A nanobody against a Bacillales YlxQ family RNA-binding protein

The surface we are covering on this YlxQ family protein is a largely hydrophobic strand and the helices and loops around it. Everything said here about structure and binding comes from computed predictions, not from measurement.

The target: MKKQSNWESILGLAQRAGKIISGEELVVREIRRKKARLVLLAGDASENTKKKITDKAHYYKVPVVFVDNRASLGHAIGKEHRVTAAVLDEGFANKLIAILGQ

The starting nanobody: QVQLQESGGGLVAAGGSLRLSCAASGNSIIPNAMGWYRQAPGKERELVASIIVTGETNYADSVKGRFTISRDNAKNTVYLAMASLKPEDTAVYYCAARYNFFGPGPLGDKGDGNYWGQGTQVTVSS

Predicted starting complex, target first:
């Protein structure tokens, strides 16, 4: 088997299903509401943003995946640039975690 | 599939310096933690230094003040600058990465769950 499910494809499906939100404030809100099942964070986000999101996700026991930059994350969800996004569906989140080697 | 490729090892005189590099490839996801372990002949592998994706570093006591770890998240690469090298630093140095997504944290002493490089020899002559 030469090709595995691409994490970008799974994230794109989740976006089309209405299960993705993006933006720092919305992501923090959905973490606090216990609705976020997986957080994605761009590696080129500011240090303050990375710390804020990571600390909040850790407190609420939400896994965090880092992608290399905001263009990569944006493209995966059909947008230009996005610093952070959250997956709100446990099924999509579990599938993403599984294919990323967790 | 994640792969780690080390470079920069070699033979150096005591008091000298080396800079190790390790690039992680295989996808555009960056590891939560990266770092270096070393194993000298007849000894257990030990954690040397680790750095988490948010920048926090951790060092073994034996290398504090002499070694500096850094990372470039855009290149998915970790570096170990080694200065004031001693014969006791002679070992195979292994790059390691951890993709554990359930909270930030440094590499563990035993390295469970790490991806590993193949190792690069560092030899410090007296």
């Amino acid at each position: 088997m030469k090709k595995q499910s691409n994490w970008e494809s799974i994230l794109g499906l989740a976006q089309r299903a209405g299960k993705i939100i993006s933006g720092e404030e919305l992501v923090v809100r959905e973490i606090r509401r216990k609705k976020a099942r997986l957080v994605l964070l761009a590696g080129d986000a500011s240090e303050n943003t990375k710390k804020k999101i990571t600390d909040k996700a850790h407190y609420y026991k939400v896994p965090v995946v880092f992608v290399d930059n905001r263009a990569s994350l944006g493209h995966a969800i059909g947008k230009e640039h996005r610093v952070t996004a959250a997956v709100l569906d446990e099924g999509f989140a579990n599938k993403l975690i599984a294919i990323l080697g967790q | 599939q994640v792969q780690l490729q080390e470079s920069g090892g070699g033979l150096v005189a005591a008091g000298g310096s080396l800079r190790l590099s390790c690039a992680a490839s295989g996808n555009s996801i960056i590891p939560n933690a990266m770092g270096w372990y070393r194993q000298a002949p007849g000894k257990e592998r030990e954690l040397v230094a680790s750095i988490i994706v948010t920048g926090e570093t951790n060092y073994a006591d034996s290398v504090k003040g002499r070694f500096t770890i850094s990372r470039d998240n855009a290149k998915n690469t970790v570096y170990l600058a080694m200065a004031s090298l001693k014969p006791e630093d002679t070992a195979v140095y292994y790059c390691a990465a951890r993709y554990n997504f359930f909270g930030p944290g440094p590499l563990g002493d035993k390295g469970d769950g790490n991806y590993w490089g193949q190792g690069t020899q560092v030899t410090v002559s007296s």

Numbering runs sequentially along each chain. CDR1 lies along the target strand from Val64 to Val67, CDR2 sits by the target's Phe66 and Lys50, and CDR3 reaches its Pro63 and His58. Mutated residues are always the nanobody's, and those they touch are the target's. Each variant is compared with the parent sequence, the best design so far.

We begin in CDR3, with aspartate in place of Asn100, which has no lasting contact, and isoleucine in place of Phe102, which rests on Pro63. With this pair, predicted affinity decreases. The model finds no reliable placement, and either mutation could be responsible.

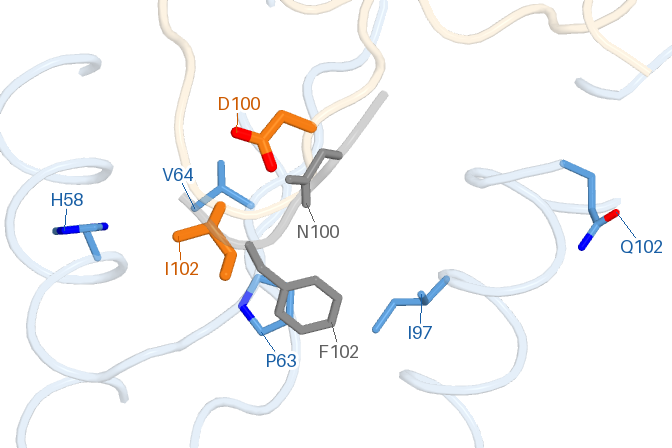
Asp100 and Ile102 near the target's Pro63 and Ile97, with old side chains gray, new ones orange and target residues blue. Throughout, dashed lines are the polar contacts of just the one model drawn; the text counts only contacts that most of the models share.

Next comes methionine in place of Ile29, which nestles against Trp7, Val65, Phe66, Val67 and Leu100. Modelled binding gets worse. The pose becomes uncertain, suggesting that this hydrophobic patch prefers a compact, branched side chain to a long, flexible one.

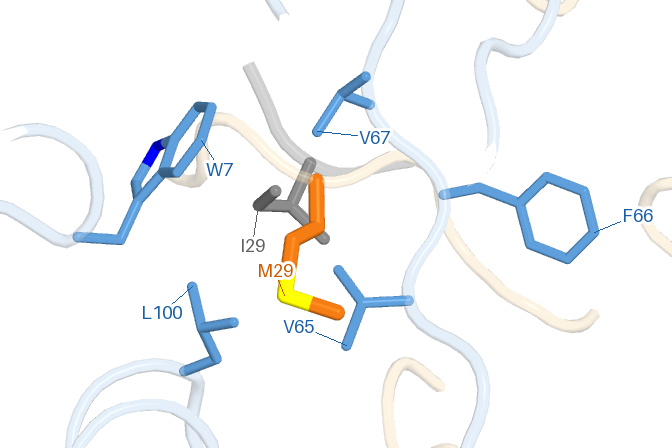
Met29, overlaid on the parent's pose, with the target's Trp7, Val65 and Leu100.

Take phenylalanine in place of Ser28, whose backbone hydrogen-bonds to that of Asp68, with glutamate in place of Tyr99, which grazes Leu100. The combination is predicted to disfavor binding. No clear pose emerges; added bulk or a charge beside leucine might be the cause.

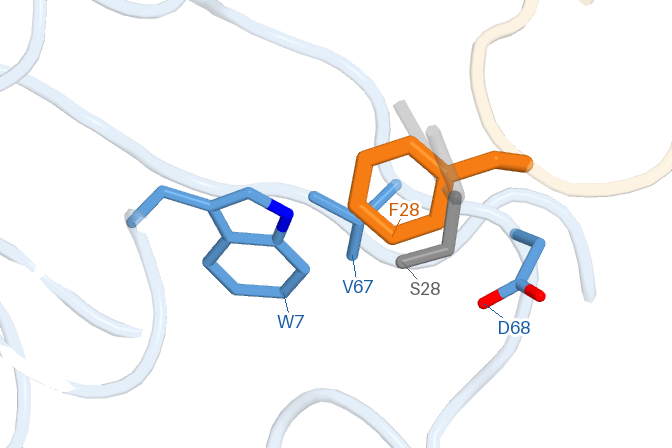
Phe28 with the target's Trp7, Val67 and Asp68.

With valine in place of that same Ser28, and aspartate in place of Phe102 on Pro63, affinity will probably decrease. The docking is unresolved, and a carboxylate seems a poor substitute for a ring lying against proline.

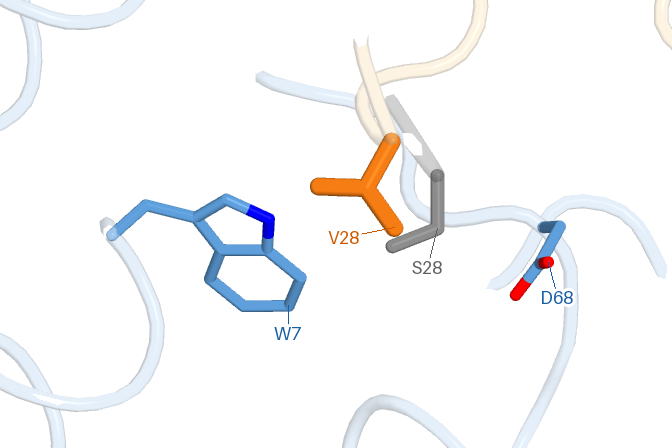
Val28, overlaid on the parent's pose, with the target's Trp7 and Asp68.

Now put glycine in place of Ser28, Ile30 and Phe101. Their backbones bond to Asp68, Phe66 and Val64 respectively, while Ile30 leans on Phe66 and Asp68, and Phe101 on Pro63, Val65 and Leu100. Predicted binding gets worse. No dependable complex forms, plausibly because glycine removes packing and loosens the loops.

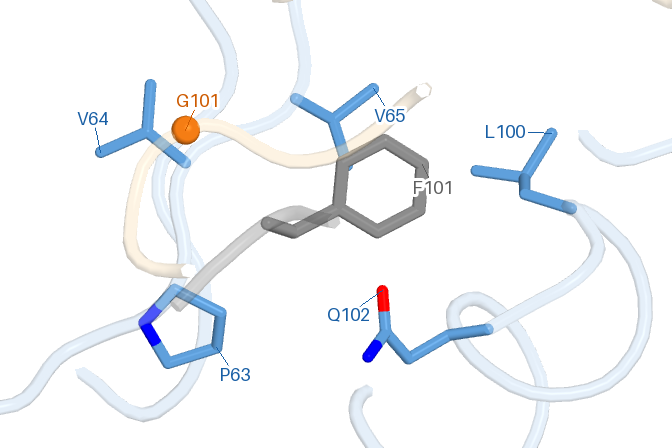
Gly101, overlaid on the parent's pose, with the target's Pro63, Val64, Val65 and Leu100.

Further along CDR3, we have lysine in place of Pro104, which touches the target's Thr54 and His58. This mutation favors binding in the model. Lys104 keeps only His58, while framework Asn73 gains contact with Gly43, so a freer loop may let the nanobody settle differently. This becomes the parent sequence.

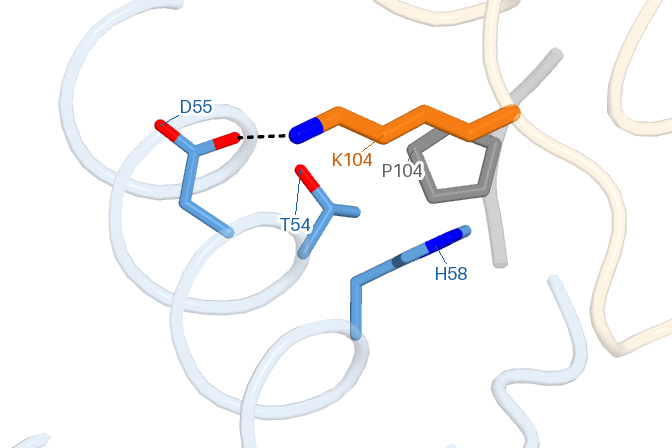
Lys104 with the target's Thr54, Asp55 and His58.

Consider leucine in place of Ile30, isoleucine in place of Phe101 and tryptophan in place of Phe102. In this parent, Ile30 lies along Phe66 to Asp68, Phe101 covers Pro63 to Val65, Ile97 and Leu100, and Phe102 meets Pro63. Affinity is expected to increase. Leu30 and Trp102 keep their predecessors' contacts, but Ile101 retains only Ile97 and Leu100, losing the Val64 backbone bond. The nanobody's Thr54 replaces its Asn32 against Phe66. These contacts don't explain the gain, and all three mutations carry forward.

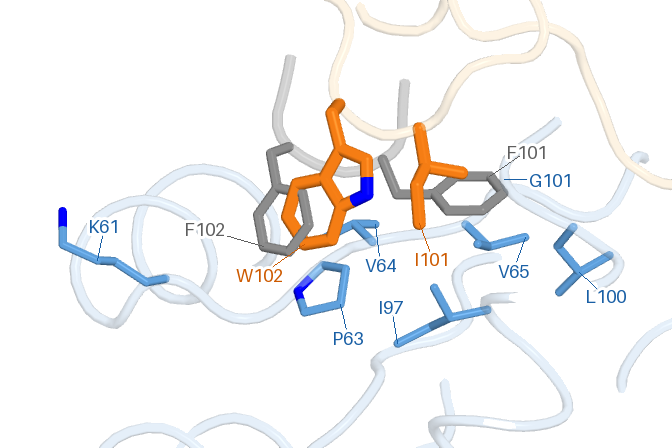
Ile101 and Trp102 with the target's Pro63, Val65, Ile97 and Leu100.

When it comes to glutamate in place of the nanobody's Thr54, the CDR2 residue now against Phe66, predicted binding gets much worse. The model cannot settle on a pose, perhaps because a long, charged side chain sits badly beside that ring.

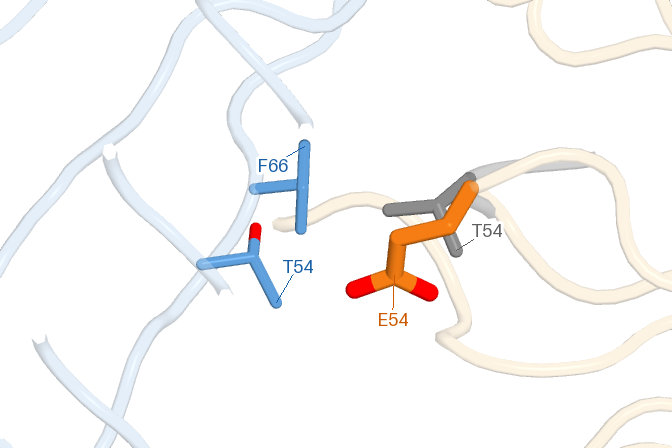
Glu54, overlaid on the parent's pose, with the target's Thr54 and Phe66.

Next door is tyrosine in place of Val53, also on Phe66, paired with glutamine in place of CDR3's Asn114, which hydrogen-bonds to the Gln102 backbone. Together they strongly disfavor modelled binding. Placement is unreliable; crowding at Phe66 or a disturbed hydrogen bond could explain it.

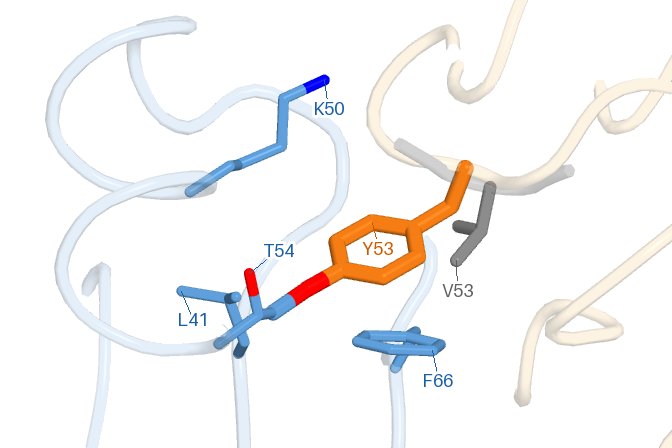
Tyr53 with the target's Lys50, Thr54 and Phe66.

With phenylalanine in place of Ile29, now against Trp7, Val65 and Leu100, and leucine in place of Tyr99, at the edge of Leu100, affinity will probably fall sharply. The pose is in doubt. As with methionine, shape may matter at position 29, though the second mutation clouds that reading.

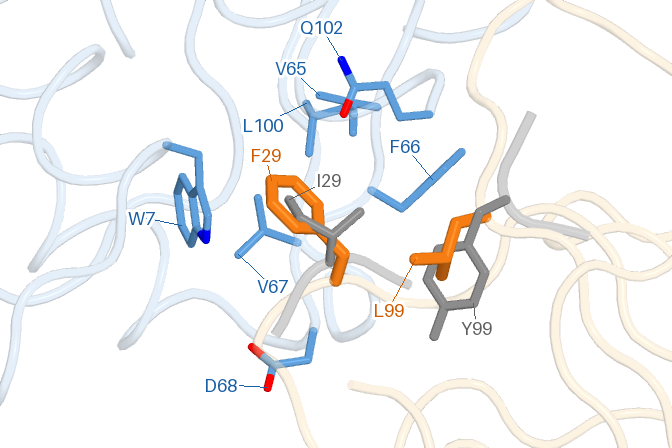
Phe29 and Leu99 with the target's Trp7, Val65 and Leu100.

We return to valine in place of Ser28, the backbone partner of Asp68, now with methionine in place of CDR3's Tyr115, which has no persistent contact. Computed binding gets much worse. No trustworthy pose remains, and valine is common to both weakened variants that contain it, without being tested alone.

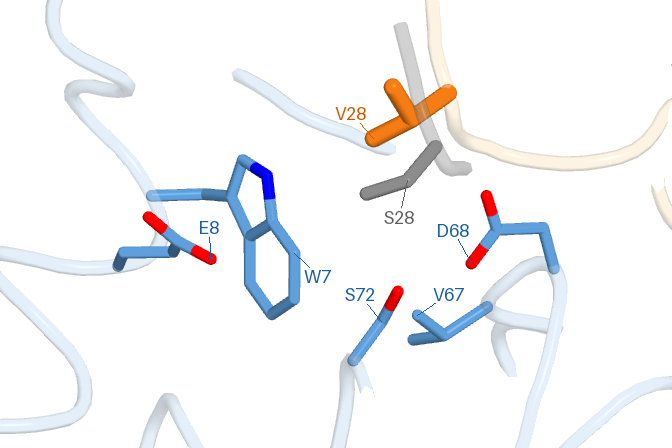
Val28 with the target's Trp7, Val67 and Asp68.

Tyrosine in place of Trp102, which rests on Pro63, has a roughly neutral influence on predicted binding. The new ring touches Ile97 instead, so either aromatic seems to find a hydrophobic partner. The parent sequence keeps tryptophan.

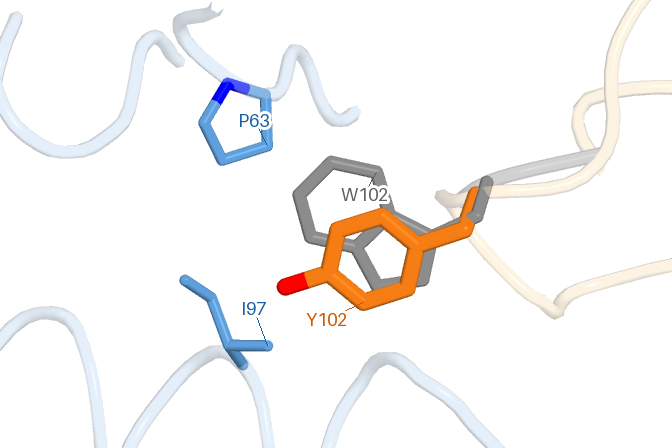
Tyr102 with the target's Pro63 and Ile97.

Then there is tyrosine in place of Leu30, which bonds to the Phe66 backbone and lies along Phe66 to Asp68, plus aspartate in place of Asn100, now brushing Gly101 and Gln102. Affinity is expected to drop steeply. The complex is poorly defined, and both the ring and the charge are suspects.

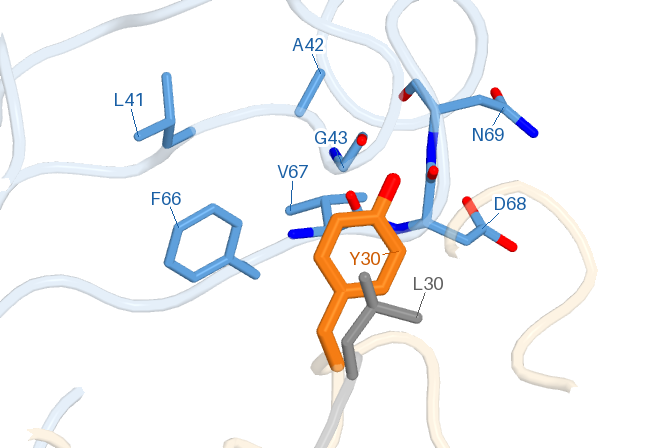
Tyr30, overlaid on the parent's pose, with the target's Phe66, Val67 and Asp68.

As for tryptophan alone in place of Leu30, on that same stretch of strand, modelled binding gets much worse. There is no convincing pose. A large ring probably cannot fit while the two backbones stay paired, which would also account for the tyrosine result.

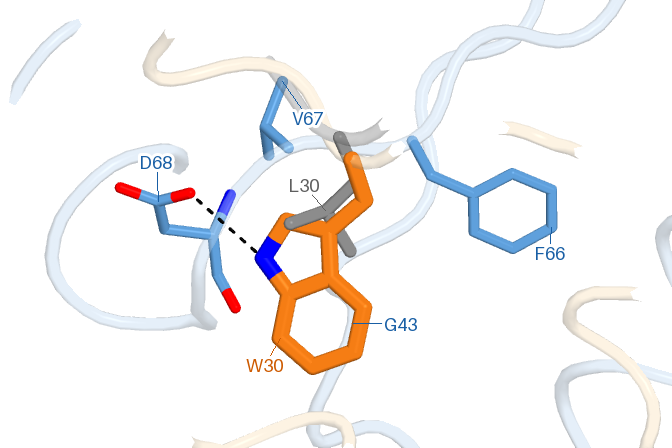
Trp30 with the target's Gly43, Phe66 and Asp68.

Now combine tyrosine in place of Ser28, by Asp68, isoleucine in place of Leu30, by Phe66, and asparagine in place of Tyr99, by Leu100. This set is predicted to disfavor binding strongly. The pose is unresolved, and since earlier parents accommodate Ile30, the other mutations seem likelier causes.

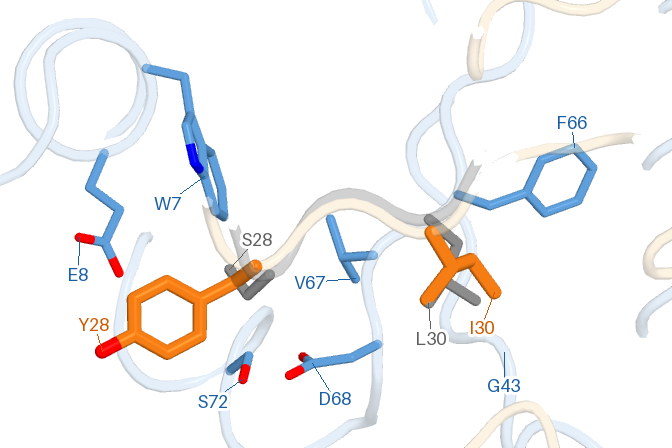
Tyr28 and Ile30 with the target's Trp7, Phe66 and Asp68.

With glutamine in place of Asn27, which skims Trp7, and alanine in place of Ser28, bonded to Asp68, affinity will probably decrease. Yet Ala28 keeps the backbone bond, and Gln27 lightly touches Trp7 and Leu100. The contacts leave this loss unexplained.

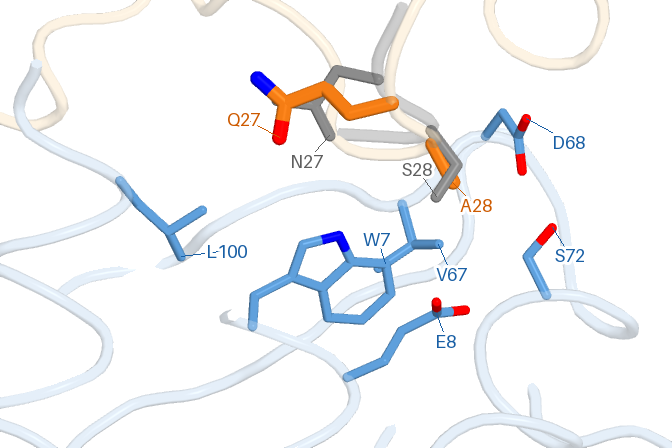
Gln27 and Ala28 with the target's Trp7, Asp68 and Leu100.

Take asparagine in place of Ser28, at Asp68, tyrosine in place of Ile29, in the Trp7 patch, and isoleucine in place of Val53, on Phe66. Predicted binding gets much worse. The nanobody has no clear placement, possibly because every mutation adds bulk at a close contact.

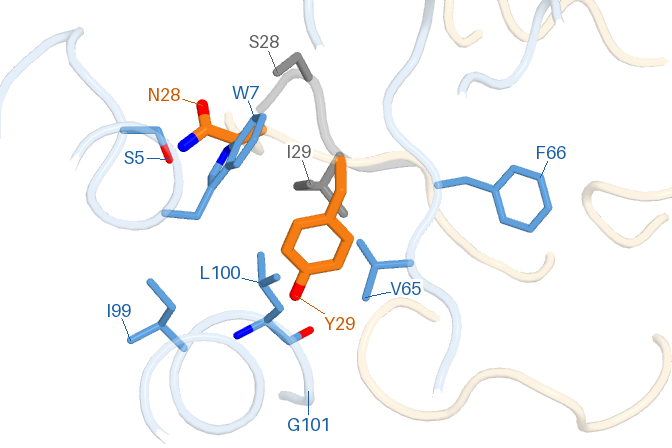
Asn28 and Tyr29, overlaid on the parent's pose, with the target's Trp7, Val65 and Leu100.

Back in CDR3, we have proline in place of Ile101, which touches Ile97 and Leu100, and alanine in place of Gly103, which has no regular partner. The pair favors binding in the model. Pro101 meets Pro63, Val65 and Ile97 and restores the Val64 backbone bond, while Ala103 stays clear of the target. The nanobody's Asn32 regains Phe66, its Val53 forms a backbone hydrogen bond with Lys50, its Thr54 moves from Phe66 to Lys50, and Asn73 stops packing against Gly43. Both mutations may stiffen the loop, and both enter the parent sequence.

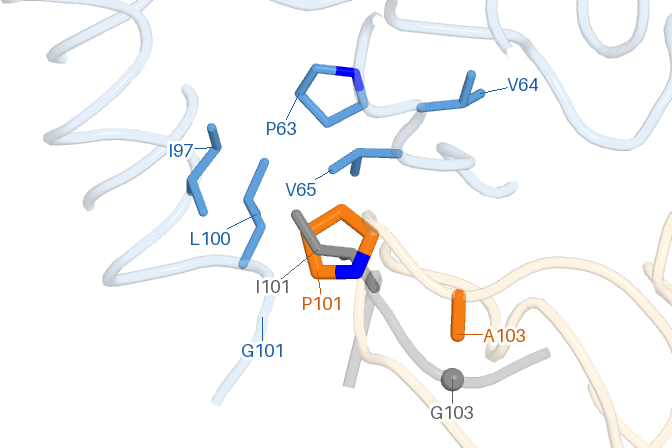
Pro101 and Ala103 with the target's Pro63, Val64, Val65 and Ile97.

With serine in place of Asn100, which has no steady partner in this parent, affinity is expected to fall sharply. Ser100 has none either, but the pose shifts, and the nanobody loses the Asn32 contact with Phe66 and both CDR2 contacts with Lys50. Asparagine may be holding CDR3 in shape, consistent with the aspartate variants.

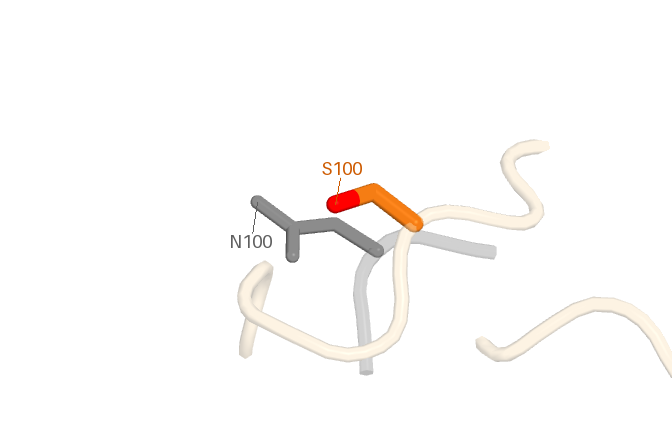
Ser100 in place of Asn100, with no target residue near enough to draw.

The best design overall therefore carries Leu30, Pro101, Trp102, Ala103 and Lys104. Its predicted binding is far better than the starting nanobody's, although the modelled interface is only moderately certain.

Its sequence: QVQLQESGGGLVAAGGSLRLSCAASGNSILPNAMGWYRQAPGKERELVASIIVTGETNYADSVKGRFTISRDNAKNTVYLAMASLKPEDTAVYYCAARYNPWAKGPLGDKGDGNYWGQGTQVTVSS

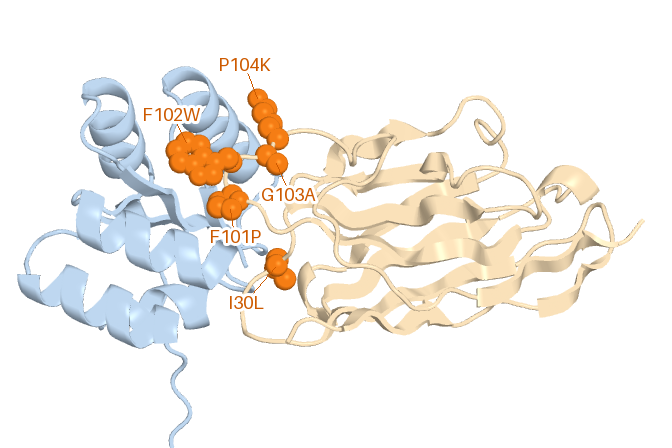
The final complex, with the target pale blue, the nanobody pale orange and the mutated side chains as orange spheres.

So what does this target want? The predictions favor backbone pairing along its exposed strand, with nanobody positions 28, 30 and 101 bonding to Asp68, Phe66 and Val64. Around those bonds they favor compact side chains: serine at 28, isoleucine at 29 against Trp7, Val65 and Leu100, leucine at 30, and valine and threonine at 53 and 54 near Phe66 and Lys50. In CDR3 they favor proline at 101 together with alanine at 103, tryptophan or tyrosine at 102 near Pro63 and Ile97, lysine at 104 by His58, and Asn100 left alone.

They argue against methionine at 29, large rings at 30, glutamate at 54 and serine at 100. More tentatively, since these changes come only in combinations, they also discourage replacing Ser28 or Tyr99, putting a ring at 29 and enlarging Val53.